Designing a minibinder against the DUF5606 domain-containing protein from Membranihabitans

Target sequence: MKIKELMSVSGLPGLYRLIATKQTGIVAESVKTGQKKFLSARSYQFSPLESIAIYTDSDALPLEDVFARMKDNPPTEGMNKADLREYFTEVIPDHDQSKVYASDIKKIVAWFTYLNENGYLEEEEVEDEAEVEENSEKEEERDTEESEDISEEE

Starting binder sequence: QRRRELLEELSILEEAGDLLEDSASEIDRRNFAGIVLNLRRYIENGERITARQALHHQFMFENIVERARANAEERRQLRRFAGRFRRILNELLQ

Predicted starting complex, target first:
């Protein structure tokens, strides 16, 4: 999946790419619009998608694996909070409901919808257990812009 | 073996969670746990990471440390954990 360079920003819709780090924050680019802006680390919390994991009863499931499951069972439109919880339970039966909120699920569904439609969730080719990083040096990338207020607080 | 040594270093890094339990927001605690799980996955799978991946993780953890509401001693401990974190990331670089 081509999500290792993407991050979410708390309080802002959409997904971002890190362009530059500064001592007090970052310069980030909206995936959807290409707009660059400075985001203060004191005002925003940044979460690289590859480091996001969903708590379960025994362990935690990386977001990449959550998205892989969602490709096999895509979400439908128009889900309310109860629908989101039910859907997510189908995807991850043992997710920790005391730590995973409906607002988290809503964000994950919105991210999935955008990323899947724009080819970010396609599996990268892996020849064997050898080196994946070789692939990244010679691969052309598809830049896809993403914006949308996809989160809704409950 | 190098993998075993890195896993030991990661186990020490996980102790930062005790300091963060009372000093960090719930979001920052979840992000820290995610970082640890991600690093464990890299180490166990023998994966190398790109410089951009390392930068993302370093930036995230350093900001968790800066936002933590810790006294002077706890902050010194958190900064030592940040140094350990950076060394682990450097070992994972290609």
């Amino acid at each position: 999946m081509k999500i290792k360079e993407l991050m979410s920003v708390s309080g802002l819709p959409g997904l971002y790419r890190l362009i530059a780090t500064k001592q007090t924050g970052i310069v980030a680019e909206s995936v959807k619009t290409g707009q660059k802006k400075f985001l203060s680390a004191r005002s925003y919390q940044f979460s690289p998608l590859e480091s996001i994991a969903i708590y379960t009863d025994s362990d935690a499931l990386p977001l990449e694996d959550v998205f892989a499951r969602m490709k096999d069972n895509p979400p439908t439109e128009g889900m309310n909070k109860a629908d989101l919880r039910e859907y997510f339970t189908e995807v991850i039966p043992d997710h920790d409901q005391s730590k995973v909120y409906a607002s988290d699920i809503k964000k994950i569904v919105a991210w999935f919808t955008y990323l899947n439609e724009n080819g970010y969730l396609e599996e990268e080719e892996v020849e064997d257990e050898a080196e994946v990083e070789e692939n990244s040096e010679k691969e052309e990338e598809r830049d896809t812009e993403e914006s949308e207020d996809i989160s809704e607080e409950e | 073996q190098r993998r075993r040594e890195l896993l030991e270093e990661l186990s020490i890094l996980e102790e930062a969670g005790d300091l963060l339990e009372d000093s960090a927001s719930e979001i920052d605690r979840r992000n820290f746990a995610g970082i640890v799980l991600n690093l464990r996955r890299y180490i166990e799978n023998g994966e190398r990471i790109t410089a951009r991946q390392a930068l993302h993780h370093q930036f995230m953890f350093e900001n968790i440390v800066e936002r933590a509401r810790a006294n002077a001693e706890e902050r010194r401990q958190l900064r030592r954990f940040a140094g350990r974190f950076r060394r682990i990331l450097n070992e994972l670089l290609q």

All structures and changes in binding described here were predicted by computation, and none was measured.

1. The first variant carried Arg41→Lys in the binder's second helix. The starting design had no reliably modelled position on the target, so Arg41 had no assignable partners. The variant ranked about the same, and the start remained the running best. Lys41 only grazed target Pro62 and Asp65. Exchanging one long, positive side chain for another probably did too little to settle the binder.

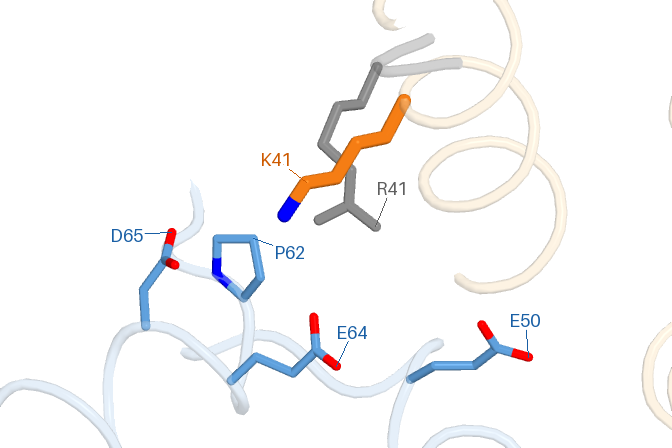
Binder Arg41→Lys near target Glu50, Pro62, Glu64 and Asp65, with the old side chain in gray, the new one in orange and target residues in blue. Only one of the repeated predictions is pictured each time, with dashes for its possible hydrogen bonds; only those that persist from model to model count as bonds in the text.

2. Gln53→Arg changed the third helix of the still unplaced starting design. Predicted affinity rose sharply, and this variant became the running best. Arg53 formed a salt bridge with target Glu50 and lay against target Lys4 and Glu5. A long, positive side chain suits these acidic neighbours, and the salt bridge plausibly anchored the binder, outweighing any repulsion from Lys4.

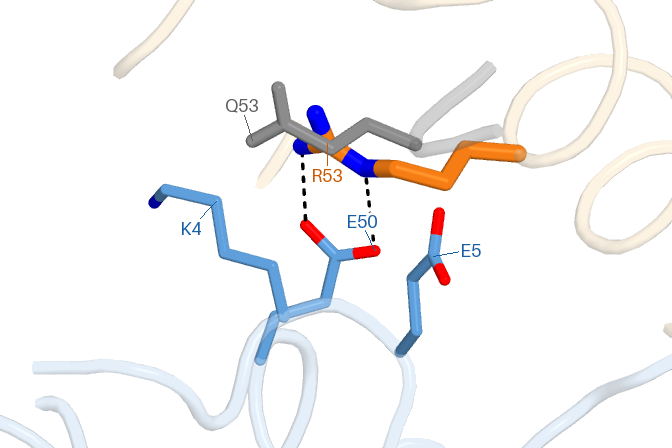
Binder Gln53→Arg with target Lys4, Glu5 and Glu50.

3. Gly34→Ala added a methyl group in the second helix, where the glycine lightly brushed target Ser51. The variant was predicted to bind far more weakly and was dropped. It could no longer be placed on the target with confidence. Alanine normally stabilizes a helix relative to glycine, so the likelier problem was space: the helix seemed to approach the target too closely here to admit a side chain.

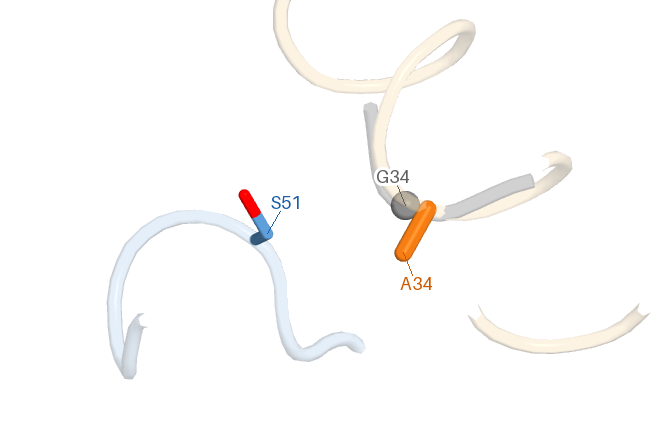
Binder Gly34→Ala beside target Ser51.

4. Glu26→Trp and Asn38→Val came together in the second helix. Glu26 had hydrogen-bonded to target Tyr101, and Asn38 to target Glu50. The pair ranked far worse and was not kept. Trp26 found no lasting partner, while Val38 rested against Glu50 but could not hydrogen-bond through its side chain. Elsewhere, binder Arg41 gained a salt bridge to target Asp65, but binder Asn31 lost its bond to the target Phe46 backbone and binder Glu47 its salt bridge to target Lys4. Replacing polar partners with hydrophobic groups probably hurt, though the two effects could not be separated.

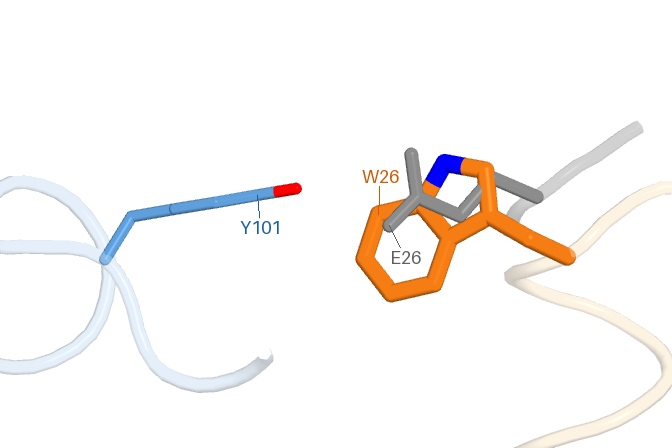
Binder Glu26→Trp with target Tyr101.

5. The next variant combined Arg30→Asn with Asn38→His. Arg30, in the second helix, had formed a salt bridge with target Asp104 and a hydrogen bond to the backbone of target Lys99, while Asn38 had bonded to target Glu50. Predicted affinity fell steeply, and neither change was retained. No dependable binding arrangement emerged. Asparagine lacks arginine's reach and charge, and histidine may have fitted poorly beside Glu50, so either could have been responsible.

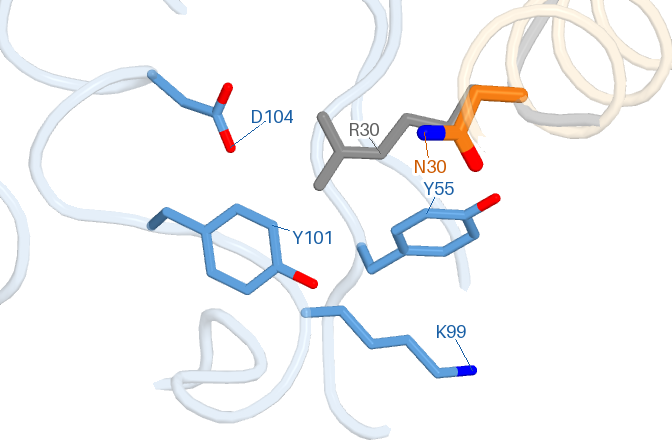
Binder Arg30→Asn, with the variant laid onto the earlier design's pose, near target Tyr55, Lys99, Tyr101 and Asp104.

6. Gly34→Gln was paired with His57→Thr. Gly34 had just touched target Ser51, and His57, in the third helix, had hydrogen-bonded to that serine while leaning on target Glu50. This variant was expected to be a much weaker binder and was set aside. Its position on the target became uncertain. Crowding by glutamine would agree with the alanine result, although the shorter threonine may also have failed to reach the histidine's partners.

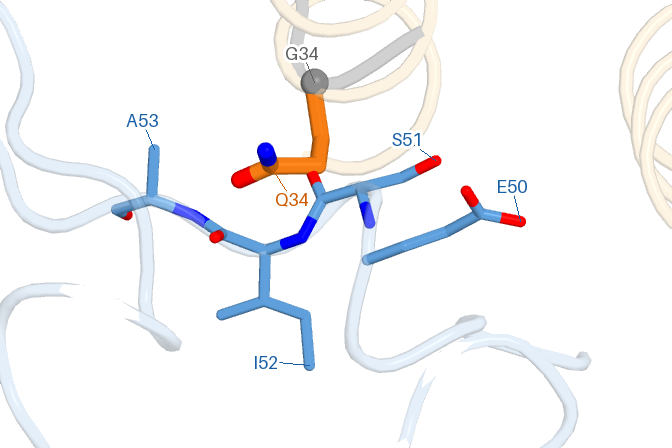
Binder Gly34→Gln, superposed on the earlier design's pose, with target Glu50, Ser51, Ile52 and Ala53.

7. Phe59→Leu in the third helix came with Gln94→Tyr at the binder's C-terminus. Phe59 had nestled among target Thr21, Thr24, Gly25, Ile26, Ala41 and Phe46, whereas Gln94 had no regular partner. The variant ranked far worse, leaving the running best unchanged. Leu59 reached only Ile26, and Tyr94 made no stable contact. Binder Leu55 and His56 picked up some packing, but binder Asn31, Asn38 and Glu47 lost polar links to the target. Leucine may have filled the ring's space poorly, though a contribution from the tyrosine could not be excluded.

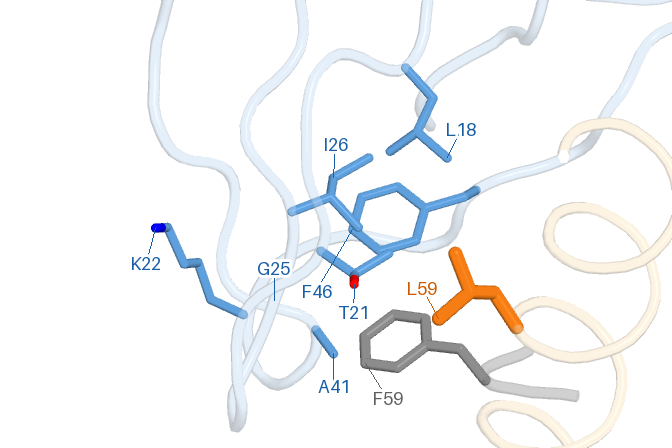
Binder Phe59→Leu among target Leu18, Thr21, Lys22, Gly25, Ile26, Ala41 and Phe46.

8. Arg30→Glu reversed the charge of the residue that had engaged target Asp104 and the target Lys99 backbone. Binding was predicted to be much weaker, and the change was discarded. The binder no longer settled into a credible position. Glutamate would repel Asp104 and could not donate a hydrogen bond to the backbone. Together with the earlier asparagine variant, this suggested a need for a long, positive donor here.

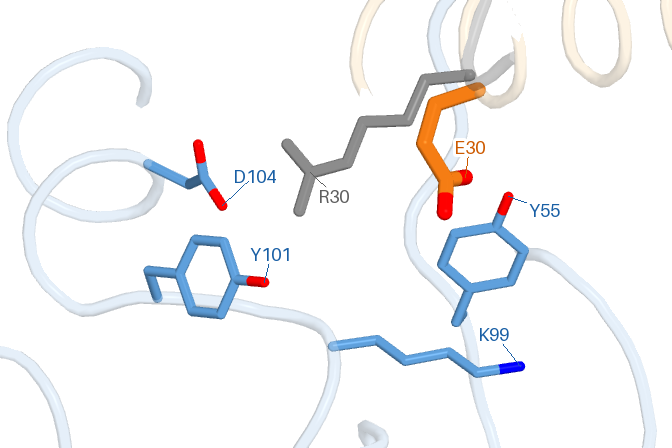
Binder Arg30→Glu, laid onto the earlier design's pose, near target Tyr55, Lys99, Tyr101 and Asp104.

9. Asn31→Met replaced a second-helix residue that had hydrogen-bonded to the backbone of target Phe46 and to target Ser47, against which it also sat. Predicted affinity was essentially unchanged, and the running best kept its asparagine. Met31 merely skimmed Phe46, and binder Ile27 lost contact with target Gln45, while binder Arg41 gained a salt bridge to target Asp65. That gain may have offset the losses, but in any case the asparagine's hydrogen bonds appeared dispensable.

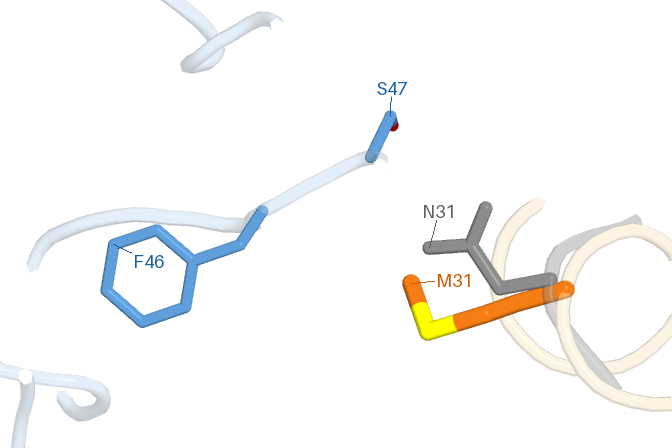
Binder Asn31→Met with target Phe46 and Ser47.

10. Arg52→Leu and Phe59→Ile both lay in the third helix. Arg52 had formed a salt bridge with target Glu5, and Phe59 had occupied the patch around target Ile26 and Phe46. The variant ranked worse and was not carried forward. The binder shifted, with Leu52 lying against target Glu5 and Leu18, and Ile59 touching only Phe46. Despite new packing elsewhere, binder Asn31 and Asn38 lost hydrogen bonds to the target. The missing salt bridge was a plausible cause, but its effect could not be told apart from that of removing the ring.

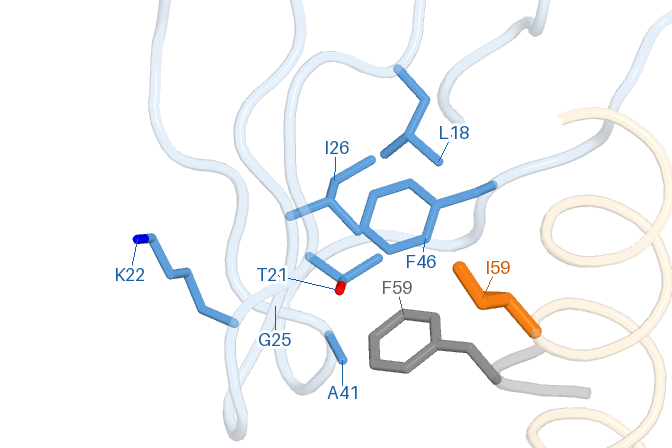
Binder Phe59→Ile among target Leu18, Thr21, Lys22, Gly25, Ile26, Ala41 and Phe46.

11. Arg41→His altered a side chain that, in the running best, rested on target Pro62. Predicted affinity dropped a long way, so the arginine stayed. The variant had no well-defined placement. The proline contact alone hardly explained so large a loss. More likely, the shorter and mostly neutral histidine gave up attraction to the acidic surroundings, which include target Glu64 and Asp65.

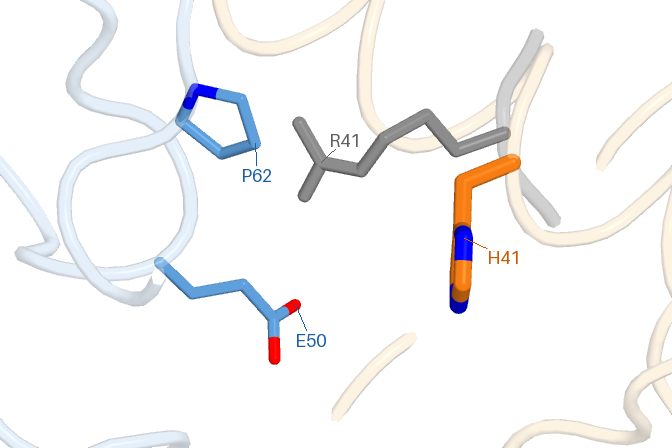
Binder Arg41→His near target Glu50 and Pro62.

12. Arg41→Asn put a small amide in place of the same arginine over target Pro62. The variant was predicted to bind far more weakly and was rejected. Again the binder could not be positioned reliably. Histidine and asparagine both sacrifice length and charge, whereas lysine keeps them. Lysine's neutral result fitted that reading, but was weak evidence because it came from the poorly placed starting design.

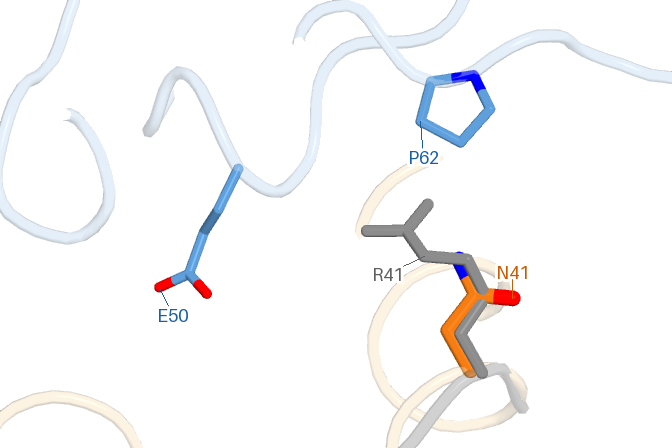
Binder Arg41→Asn, superposed on the earlier design's pose, near target Glu50 and Pro62.

13. Asp28→Arg and Leu37→Met were made together in the second helix. Asp28 had hydrogen-bonded to target Gln45, and Leu37 had sat against target Ala60. The result was expected to be a weaker binder and was not adopted. Arg28 still bonded to Gln45, but Met37 met target Ala53 instead, and the binder moved. Binder Arg67 gained a bond to the target Arg42 backbone, while binder Asn38, Arg41 and Glu47 lost their links to target Glu50, Pro62 and Lys4, respectively. The displacement probably cost more than it gained, whichever change drove it.

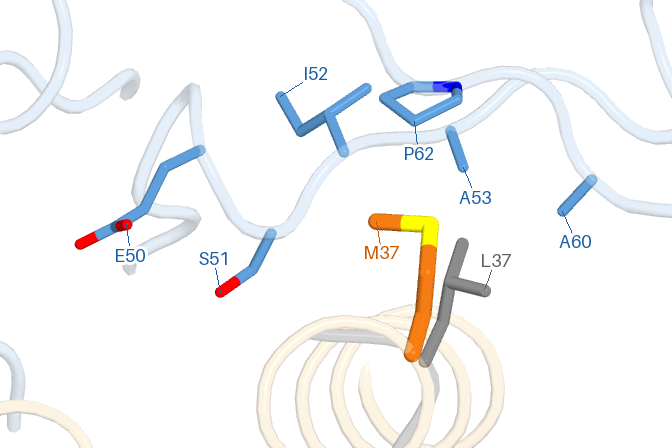
Binder Leu37→Met with target Glu50, Ser51, Ile52, Ala53, Ala60 and Pro62.

14. Phe59→Leu was next made alone, removing the ring that had spanned target Thr21, Thr24, Gly25, Ile26, Ala41 and Phe46. It ranked worse, and the running best stood. Leu59 again touched only Ile26, and binder Asn31, Asn38 and Glu47 lost the same polar links as in variant 7. Leucine was therefore enough to lower predicted affinity, perhaps because its fit disturbed contacts farther away. The contacts did not explain the larger fall when Tyr94 was also present.

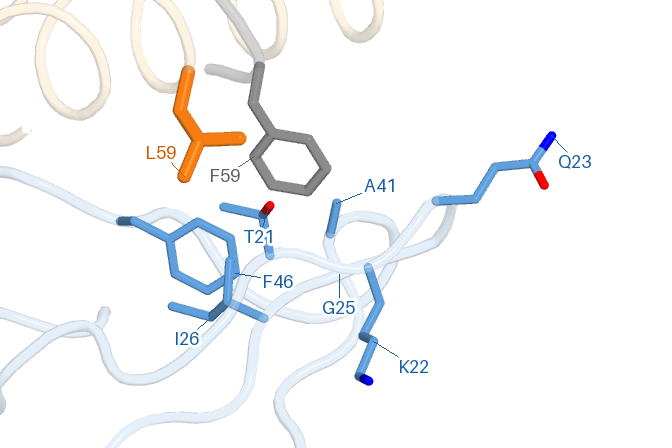
Binder Phe59→Leu among target Thr21, Lys22, Gln23, Gly25, Ile26, Ala41 and Phe46.

15. Asn31→His placed a ring where the asparagine had bonded to target Ser47 and the target Phe46 backbone. Predicted affinity fell, and the change was left behind. His31 turned to hydrogen-bond with target Gln45, and the binder shifted. Although some hydrogen bonds formed elsewhere, binder Arg30 lost its hold on target Lys99 and Asp104, and binder Arg52 came close to the similarly charged target Arg17. Since flexible methionine had been tolerated, the rigid ring's effect on the pose seemed a likelier cause than the loss of the asparagine's bonds.

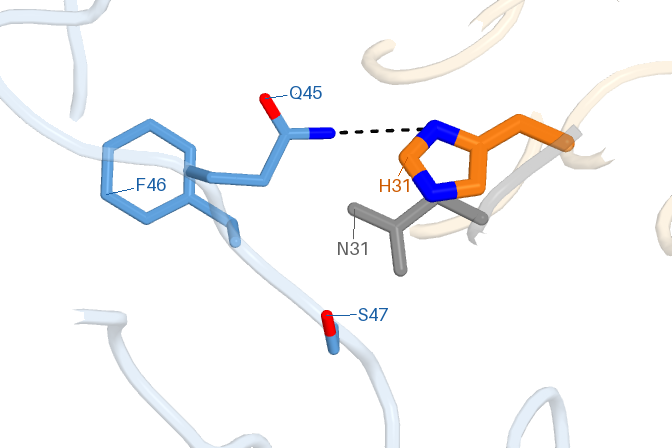
Binder Asn31→His with target Gln45, Phe46 and Ser47.

16. His56→Leu and Phe59→Ile changed neighbouring turns of the third helix. His56 had contacted target Met7 and Leu18, and Phe59 the patch around target Ile26 and Phe46. The variant was predicted to bind far more tightly and became the running best. Leu56 fitted against target Leu18, Phe46 and Pro48, while Ile59 lay by target Gln23 and Gly25. Binder Asn38 added a hydrogen bond to target Ser51 and closer packing with it and target Glu50. Leucine plausibly suited its nonpolar neighbours better than histidine, and the smaller isoleucine may have let the helix settle. Neither change was tested alone, however, and Ile59 had also appeared in the weaker variant 10, so the gain belonged to the pair.

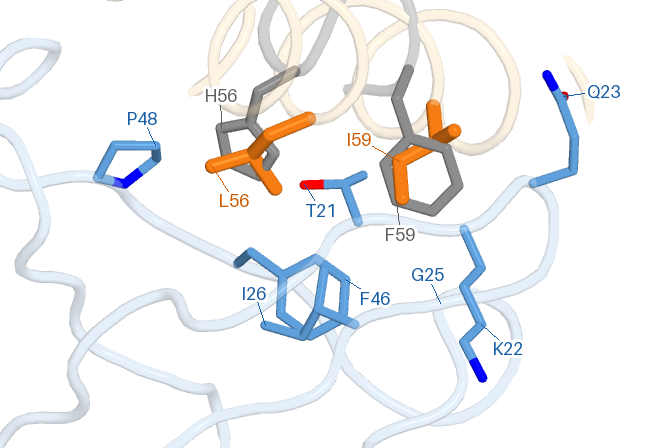
Binder His56→Leu and Phe59→Ile with target Thr21, Lys22, Gln23, Gly25, Ile26, Phe46 and Pro48.

17. Asp28→His was combined with Asn38→Ala. Asp28 had hydrogen-bonded to target Gln45, while Asn38 had both bonded to and lain against target Glu50 and Ser51. The variant ranked worse and was not kept. His28 preserved the bond to Gln45, but Ala38 retained only a nonpolar contact with Ser51. Despite gains by binder Arg41 and Tyr42, binder Asn31 and Met60 lost contacts with target Phe46, and binder Ile59 with target Gly25. Removing the amide at position 38 was the more obvious suspect, though the variant did not isolate it.

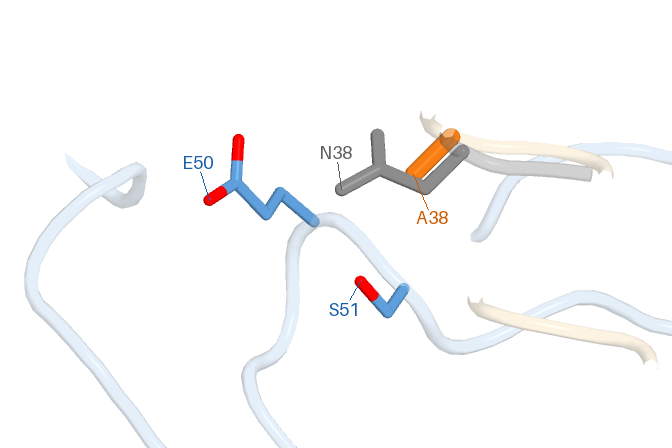
Binder Asn38→Ala with target Glu50 and Ser51.

The best design overall was variant 16, carrying Gln53→Arg, His56→Leu and Phe59→Ile. It ranked far better than the start, and its interface was predicted with confidence.

Final binder sequence: QRRRELLEELSILEEAGDLLEDSASEIDRRNFAGIVLNLRRYIENGERITARRALLHQIMFENIVERARANAEERRQLRRFAGRFRRILNELLQ

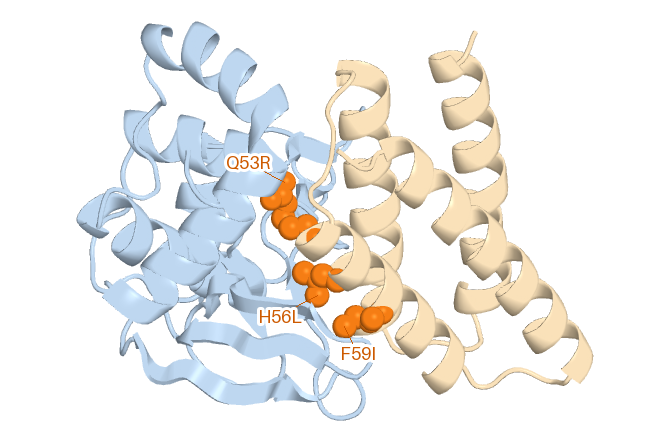
The whole final complex, with the target in pale blue, the binder in pale orange and the side chains that differ from the start as orange spheres.

For this target, the predictions favored a binder whose second and third helices surround a nonpolar patch with well-placed charges. The clearest preferences were for long, positive side chains: binder Arg53 against target Glu5 and Glu50, Arg30 against target Asp104 and the Lys99 backbone, and Arg41 against target Pro62 and Glu64. Salt bridges from binder Arg52 to target Glu5 and from binder Glu47 to target Lys4 added to these, though neither was tested alone.

The nonpolar patch of target Leu18, Phe46 and Pro48 was best served by binder Leu56, introduced together with Ile59 and flanked by Met60. Around target Glu50 and Ser51, the predictions favored glycine at binder position 34 and, less certainly, the hydrogen-bonding Asn38 and His57. Binder Glu26, facing target Tyr101, and Leu37, facing target Ala60, also had only indirect support, while position 31 accepted either asparagine or methionine. The changes to avoid, on these predictions, were adding a side chain at binder position 34, shortening or reversing the positive residues at 30 and 41, putting histidine at 31, and swapping Phe59 for leucine.